# Design review: a minibinder against an Amycolatopsis anti-sigma factor antagonist

The target is an anti-sigma factor antagonist from Amycolatopsis.

Target sequence: MTTDAARPRQRFSGDGWSLDSSEDGDLGVYTLRGEFDFAVSARLADLVPANPGAARIVVDMTGVEYCDSSCLQVLLRLARQVHRAGGRFAVVTTAPAVTRPIELLGLGDAMPVHPTLEAARSSWGGA

Starting binder sequence: SKEKIREIRHAFINNIDKSPEGFEKVVKKIKKEFPLGSKELLEILLDTLIDNLFDPIADALEEEGDEEGAEEIKEKQKEYKEVIKRVFQ

Predicted structure:
């Protein structure tokens, strides 16, 4: 579902990875694809703002094939900034390459994982 | 080879288990399916993959002042490294 609000869209990519970003009202969506090792994660840190404008942030990792903790560390910092601002954060994926490390490392409270954007929105309540 | 290392990294991350018992099965499966020149080299690779998985999160928790959380991560890290050691004995 797309809102009537302005939708700035930015796309970045490199060898074996990509990042799309868009905003839809108070919802920001970052879509990651490919492999996110240490070098790519440093790039990701530069591209994802420390203070996103939207109050609700989804990181769509459905297309992520590899993600080490450098990537998760970037996302954890983003999640904490969103929470400190009173916002909501979620990861959208079913990929074991993402869900298993998050579960193992006990990061699910800071970075809740949902299989779809719709599920993530529902978790924040109907209000 | 680089291609074989990539395959091992992918098998590792896609199958990593939240329990030490489940992880032991993963390590045994990788050891059987992905010989990497020598047993010693494969053990070192898996040990390194565990450090790469746990260290950044432990560091982040320490940086934020969550020492109890960081200690929990480090304790689990030790446990998982011991699983690797046991499988490669």
């Amino acid at each position: 579902m797309t809102t009537d609000a302005a939708r700035p869209r930015q796309r970045f990519s490199g060898d074996g990875w990509s990042l799309d970003s868009s905003e839809d009202g108070d919802l920001g969506v970052y879509t990651l694809r490919g492999e996110f090792d240490f070098a790519v994660s440093a790039r990701l840190a530069d591209l994802v703002p420390a203070n996103p404008g939207a109050a609700r942030i989804v990181v769509d990792m459905t297309g992520v094939e590899y993600c080490d903790s450098s990537c998760l560390q970037v996302l954890l910092r983003l999640a904490r900034q969103v929470h400190r601002a009173g916002g909501r954060f979620a990861v959208v994926t079913t990929a074991p390459a993402v869900t298993r490390p998050i579960e193992l490392l006990g990061l699910g409270d800071a970075m809740p994982v949902h299989p779809t954007l719709e599920a993530a929105r529902s978790s924040w309540g109907g209000a | 080879s680089k291609e074989k290392i990539r395959e091992i990294r992918h098998a590792f991350i896609n199958n990593i288990d939240k329990s030490p018992e489940g992880f032991e099965k993963v390590v045994k499966k990788i050891k059987k399916e992905f010989p990497l020149g020598s047993k010693e080299l494969l053990e070192i690779l898996l040990d390194t993959l565990i450090d790469n998985l746990f260290d950044p999160i432990a560091d982040a928790l320490e940086e934020e002042g969550d020492e109890e959380g960081a200690e929990e991560i480090k304790e689990k890290q030790k446990e998982y490294k011991e699983v690797i050691k046991r499988v490669f004995q």

All structures and changes in binding described here are computed predictions, not measurements.

## 1. F54Y and Y80S

Binder Phe54, in helix 3, rests against target Leu104 and Leu105, and binder Tyr80, in helix 4, also meets Leu104. The variant is predicted to underperform the starting design, which remains the current lead.

Tyr54 keeps both leucine contacts, but Ser80 has no lasting partner. Lost cover over Leu104 or an added hydroxyl in a nonpolar patch could each be responsible.

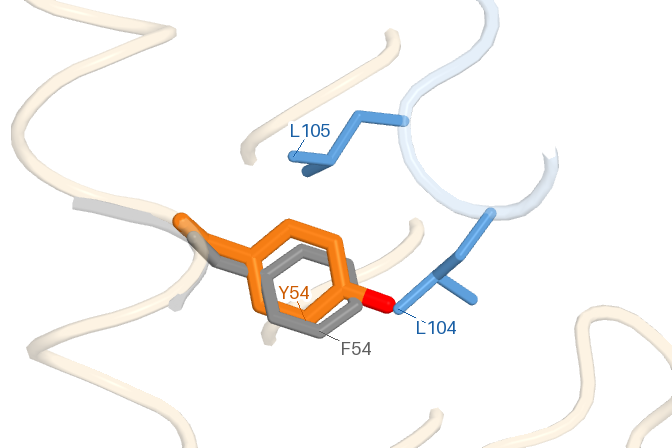
F54Y beside target Leu104 and Leu105, with the old side chain gray, the new one orange and target residues blue. These views use one predicted model apiece and draw its polar contacts as dashes; the text follows the consensus of the predictions, so the two can differ.

## 2. L49F

Binder Leu49, in helix 3, only grazes target Tyr66. The computed verdict is strongly destabilizing for binding, and the change is dropped.

Phe49 makes no stable target contact, while binder Arg6 loses its salt bridge to target Glu65 and binder His10 loses target Glu35. The larger ring may displace helix 1.

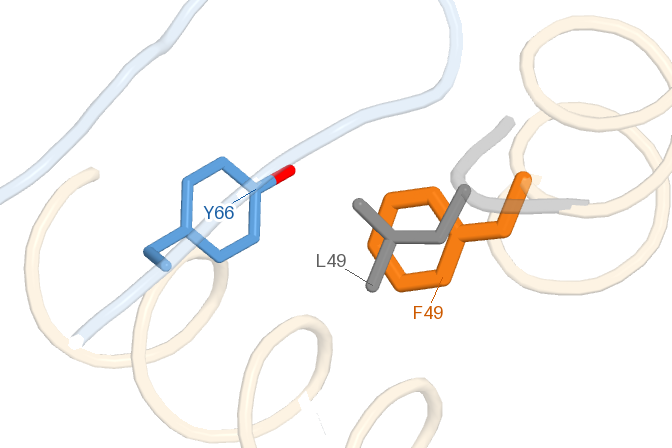
L49F near target Tyr66.

## 3. D17K

Binder Asp17 sits in a loop, just brushing target Arg100 and Leu104. The prediction is that lysine reduces binding, so aspartate stays.

The binder docks differently, and Lys17 finds no regular partner. Reversing the charge near Arg100 plausibly turns attraction into repulsion.

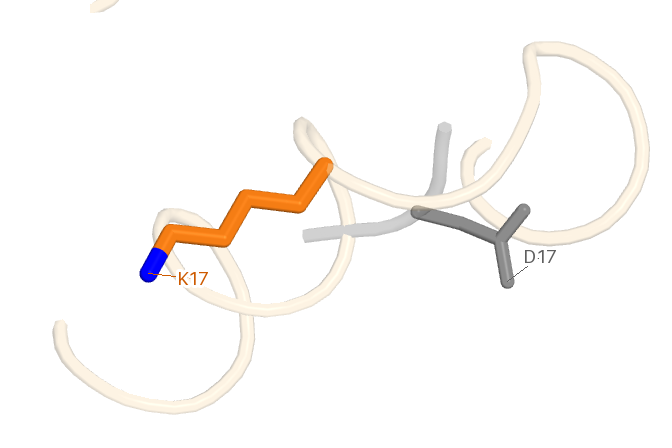
D17K, with the old binder laid onto the new pose and no target residue close enough to draw.

## 4. H10Q and E64Q

Binder His10, in helix 1, hydrogen-bonds to target Glu35 and lies against Glu65 and Tyr66. Binder Glu64, in helix 3, forms a salt bridge with target Arg80. The variant is expected to bind far more loosely than the current lead and is set aside.

No reliable docking emerges, so new contacts cannot be read. Losing the histidine ring, the negative charge or both may be the cause.

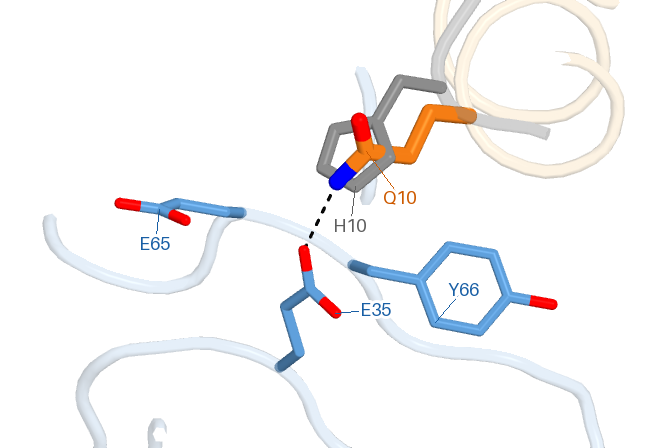
H10Q with target Glu35, Glu65 and Tyr66.

## 5. R6V and L53Q

Binder Arg6, in helix 1, pairs with target Glu35 and Glu65. Binder Leu53, in helix 3, touches target Leu105 and hydrogen-bonds through its backbone to Ser69. This variant roughly matches the current lead in predicted binding and is not adopted.

Val6 gives up the salt bridges. Gln53 keeps the Ser69 bond, meets target Asp68 and hydrogen-bonds to the backbone of Cys67. A gain here may offset a loss at position 6.

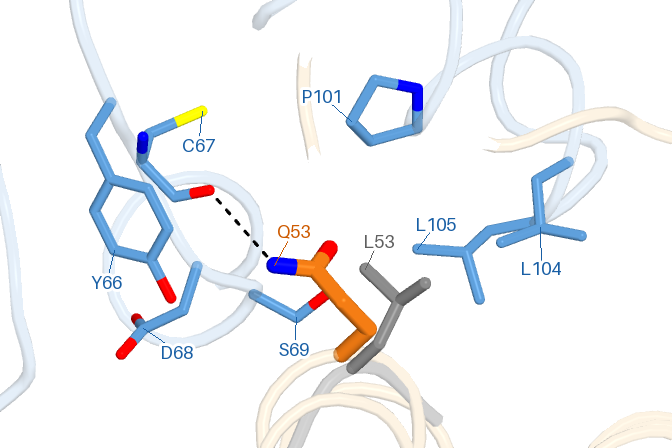
L53Q among target residues including Cys67, Asp68, Ser69 and Leu105.

## 6. N15Q and A60S

Binder Asn15, in helix 1, skims target Arg100, and binder Ala60, in helix 3, sits against target Gln73. The pair is modelled as strongly destabilizing for binding and is discarded.

The binder cannot be placed with confidence, so contacts offer no explanation. Serine favors helices less than alanine does, which might contribute.

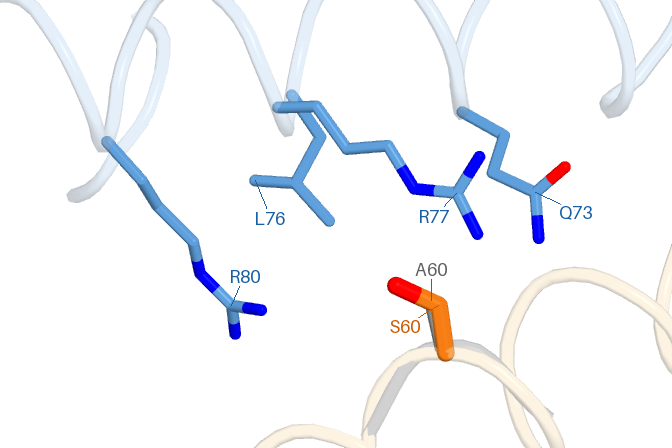
A60S laid onto the earlier design's pose, near target Gln73, Leu76, Arg77 and Arg80.

## 7. I73L

Binder Ile73, in helix 4, contacts target Leu105. Leucine is predicted to enhance binding, and this variant becomes the current lead.

Leu73 keeps that contact, and binder Pro56 now presses against target Gln73. Leucine is similarly hydrophobic but branches farther from the backbone, which probably suits the helix and its packing better.

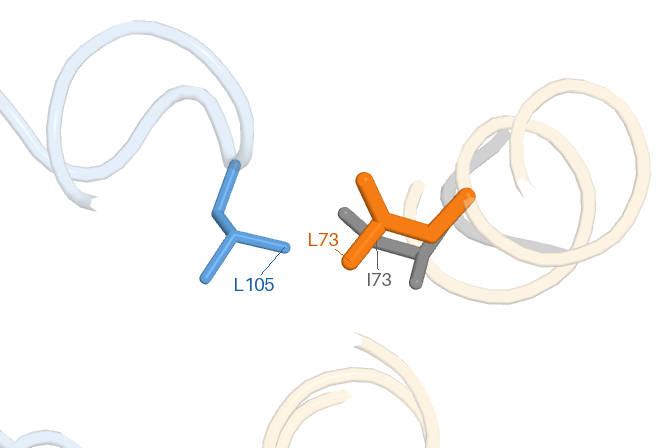
I73L against target Leu105.

## 8. P56A and Y80G

Binder Pro56, in helix 3, meets target Ser69 and Gln73, while binder Tyr80 covers target Leu104. Expected binding is far looser than for the current lead, so neither change is kept.

No dependable bound arrangement is found. Alanine removes the proline ring, and glycine removes an aromatic side chain and may loosen helix 4. Either could undermine the fit.

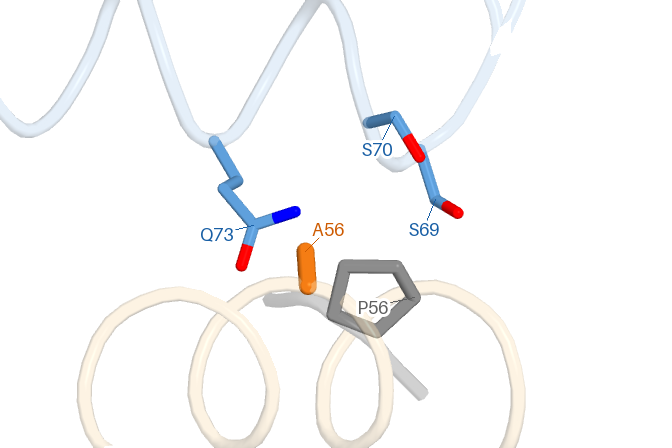
P56A with target Ser69, Ser70 and Gln73.

## 9. I16V and I57V

Binder loop residue Ile16 touches target Arg100, Pro101 and Leu104. Binder Ile57, in helix 3, lies among target Ser69, Leu72, Gln73 and Leu107. The variant outperforms the current lead in predicted binding, and both changes go forward with I73L.

Val57 adds target Leu105, while Val16 retains only Arg100. That arginine gains a backbone hydrogen bond from binder Asn15 and a salt bridge with binder Asp17, and binder Asn52 reaches target Asp68. Smaller side chains may allow closer seating, though neither change can be credited alone.

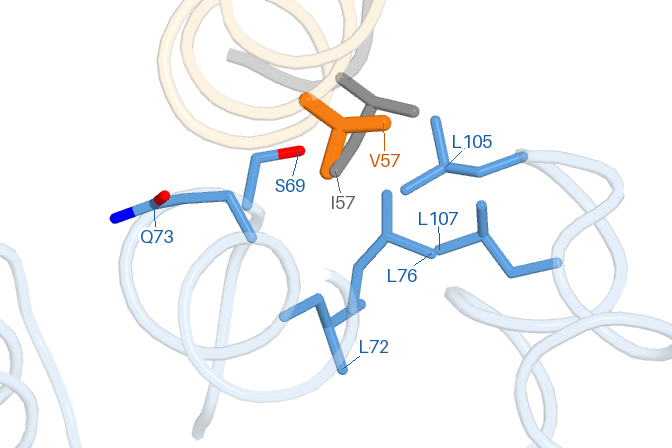
I57V among target Ser69, Leu72, Gln73, Leu76, Leu105 and Leu107.

## 10. I13V

Binder Ile13, in helix 1, fits against target Tyr66, Ala97 and Pro101. The computed verdict is destabilizing for binding, so isoleucine stays.

Val13 no longer reaches Pro101, and binder Asn52 loses target Asp68 and Ser69. Isoleucine's extra carbon seems to help fill this nonpolar site.

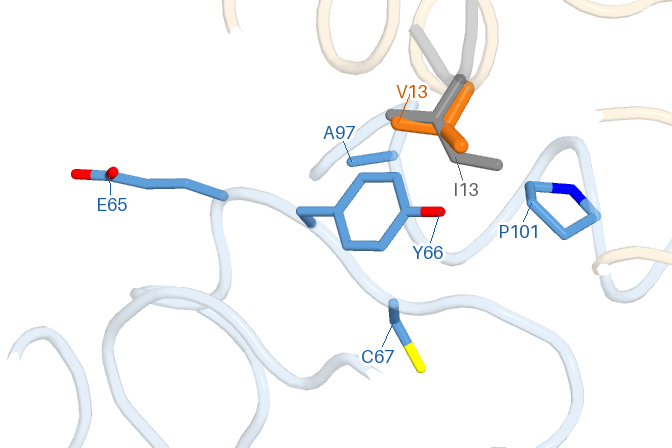
I13V near target Tyr66, Ala97 and Pro101.

## 11. E64D and L73M

Binder Glu64 both lies along and charge-pairs with target Arg80, and binder Leu73 meets target Leu105. Together the changes are predicted to reduce binding and are dropped.

Asp64 keeps the salt bridge but loses the packing. Met73 still touches Leu105, while binder Val57 loses target Leu72. Shorter reach at 64 or greater flexibility at 73 could explain the decline.

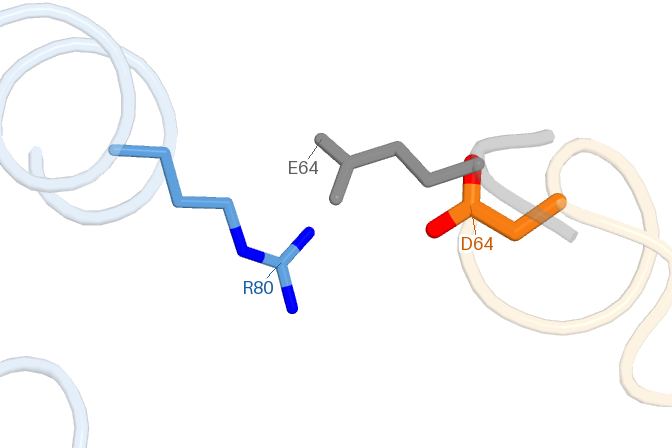
E64D beside target Arg80.

## 12. R6Q and N52H

Binder Arg6 bridges target Glu35 and Glu65. Binder Asn52, in helix 3, touches target Asp68 and shares a backbone-to-backbone hydrogen bond with Ser69. The variant is expected to bind far more loosely, and the current lead stands.

Gln6 makes only a hydrogen bond to Glu35, and His52 scarcely reaches Ser69. Variant 5 tolerates losing Arg6, which casts suspicion on the bulkier His52, although that comparison also involves a second change.

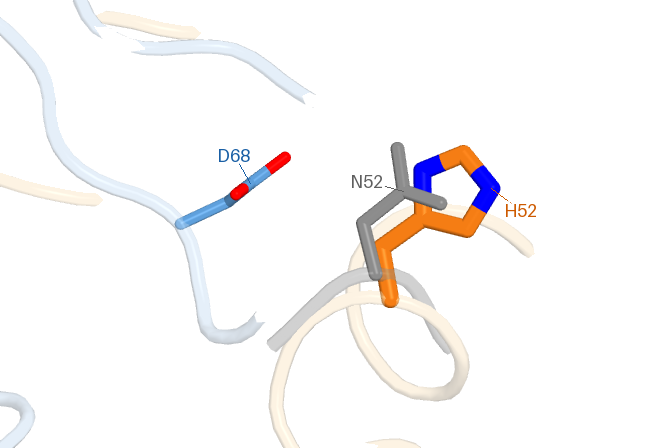
N52H beside target Asp68.

## 13. I13V and E64M

Binder Ile13 contacts target Tyr66, Ala97 and Pro101, and binder Glu64 pairs with target Arg80. The variant about matches the current lead in modelled binding and does not replace it.

Val13 again misses Pro101, while Met64 spreads across target Leu76, Arg77 and Arg80. Since I13V alone fares worse, methionine appears to compensate, probably by packing against the leucine and the nonpolar stems of the arginines.

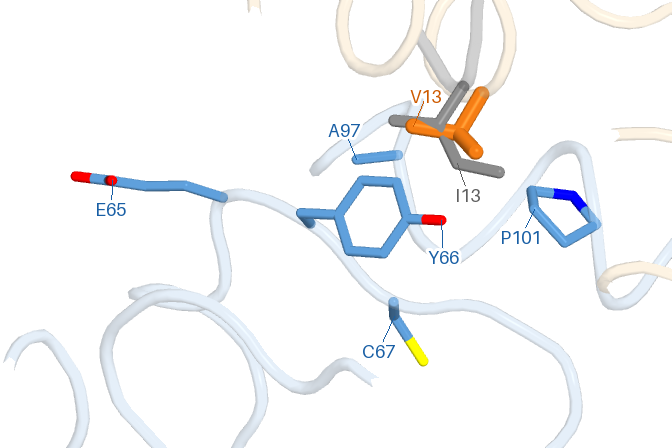
I13V with target Glu65, Tyr66, Cys67, Ala97 and Pro101.

## 14. R9K and S19T

Binder Arg9, in helix 1, leans on target Tyr66, while binder loop residue Ser19 has no persistent target contact. The computed verdict is about neutral for binding, and neither change goes forward.

Lys9 still meets Tyr66, and Thr19 remains unengaged. Either long basic side chain can apparently lie against the ring.

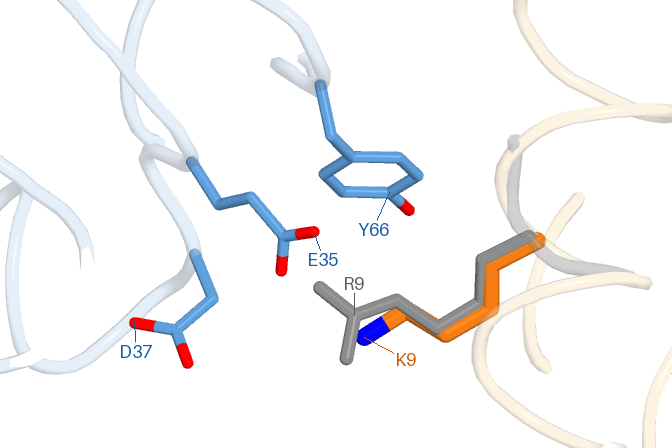
R9K near target Glu35, Asp37 and Tyr66.

## 15. I13Q and L73F

Binder Ile13 occupies the site formed by target Tyr66, Ala97 and Pro101, and binder Leu73 touches target Leu105. The prediction is sharply reduced binding, so both changes are discarded.

Gln13 keeps those neighbors and adds hydrogen bonds to the target backbone at Cys67 and Ala97. Phe73 keeps Leu105, but binder Asn15 and Asn52 lose contacts with target Arg100 and Asp68, respectively. Burying a polar amide or accommodating a large ring may cost more than the new bonds return.

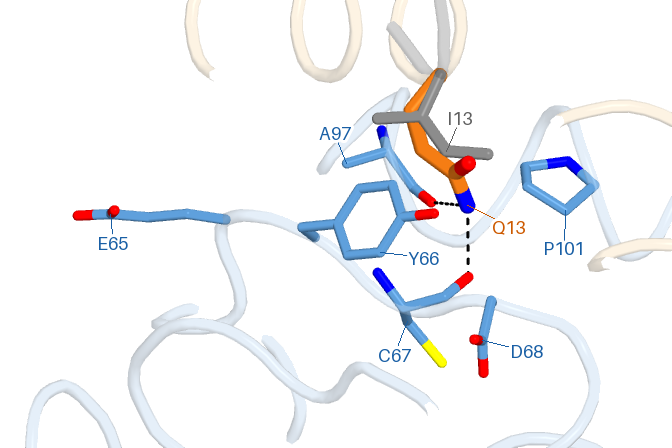
I13Q among target residues including Tyr66, Cys67, Ala97 and Pro101.

## 16. F54L and L73Y

Binder Phe54 covers target Leu104 and Leu105, and binder Leu73 also meets Leu105. Expected binding is far looser than for the current lead, which is retained.

The docking is too uncertain to interpret. Leucine may underfill position 54, or tyrosine may crowd position 73.

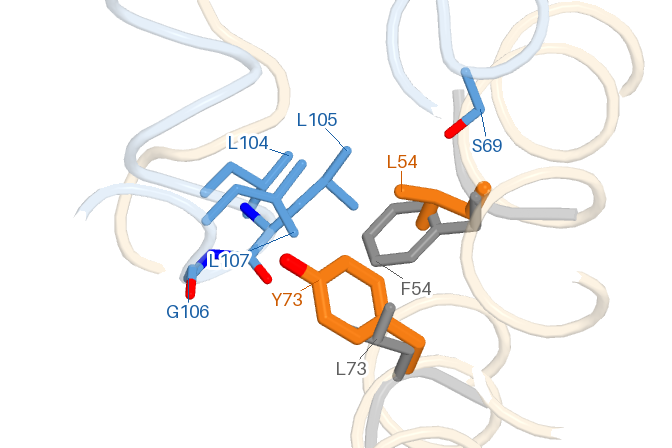
F54L and L73Y laid onto the earlier design's pose, near target Ser69, Leu104, Leu105 and Leu107.

## 17. R9F and N14Y

Binder Arg9 rests on target Tyr66. Binder Asn14, also in helix 1, hydrogen-bonds to the backbone of target Ala97 and, through its own backbone, to Arg100. The variant is predicted to underperform the current lead by a wide margin and is dropped.

Phe9 keeps Tyr66, but Tyr14 trades its hydrogen bonds for contact with target Pro96. Binder Arg6 and His10 also lose polar links to target Glu65 and Glu35, suggesting that the added bulk shifts helix 1.

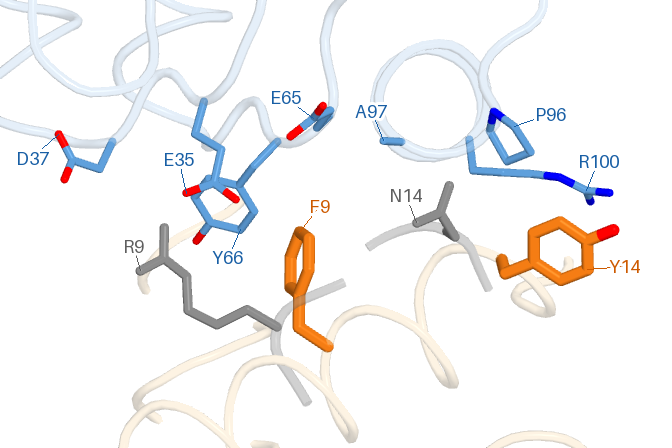
N14Y and R9F near target Glu35, Glu65, Tyr66, Pro96, Ala97 and Arg100.

## 18. H10Y and V16I

Binder His10 hydrogen-bonds to target Glu35 and touches Glu65, while binder Val16 contacts target Arg100. The pair is modelled as roughly neutral for binding and is not adopted.

Tyr10 hydrogen-bonds to both glutamates and meets target Tyr66. Ile16 regains target Pro101 and Leu104, but binder Asp17 loses its salt bridge to Arg100. The gains and losses may cancel.

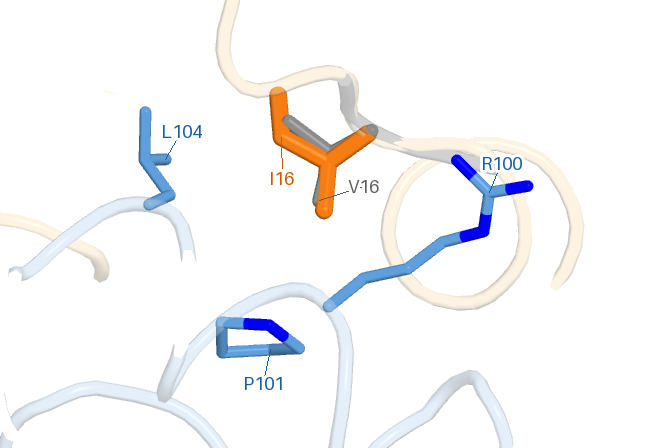
V16I with target Arg100, Pro101 and Leu104.

## What this target wants from a binder

The best design is variant 9, carrying I16V, I57V and I73L. It is predicted to bind far better than the start, with a confidently modelled interface.

Final binder sequence: SKEKIREIRHAFINNVDKSPEGFEKVVKKIKKEFPLGSKELLEILLDTLIDNLFDPVADALEEEGDEEGAEELKEKQKEYKEVIKRVFQ

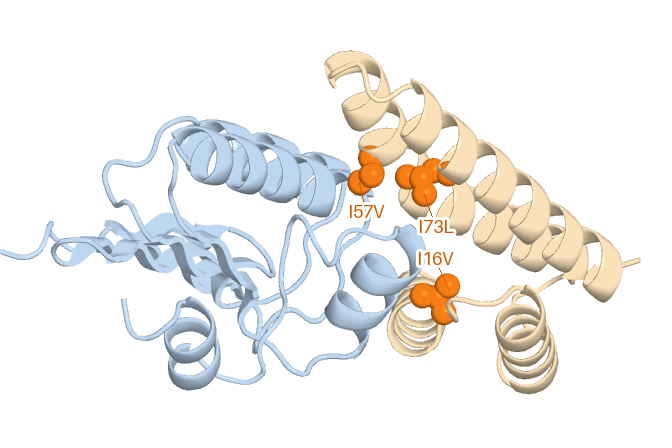
The final complex, with the target pale blue, the binder pale orange and side chains that differ from the start as orange spheres.

The predictions favor closely sized nonpolar side chains at the center. Binder Ile13 fills the site at target Tyr66, Ala97 and Pro101, while binder Leu53, Phe54, Val57, Leu73 and Tyr80 cover the patch around target Leu104 and Leu105. Single changes support leucine over isoleucine at 73 and isoleucine over valine at 13. The valines at 16 and 57 are supported only as a pair.

Around this center, they favor complementary polar groups: binder Arg6 and His10 facing target Glu35 and Glu65, binder Asn14 bonding to target Ala97, binder Asp17 pairing with target Arg100, and binder Asn52 beside target Asp68 and Ser69. Binder position 64 seems to need length more than charge against target Arg80. Lys9, Tyr10 and Gln53 appear tolerable in the binder in the combinations tried.

The predictions argue against phenylalanine at binder position 49 and lysine at 17. On the weaker evidence of paired changes, they also discourage aromatic rings at 14, 52 and 73, and trimming Pro56 or Tyr80. Extra hydrogen bonds alone do not ensure better predicted binding.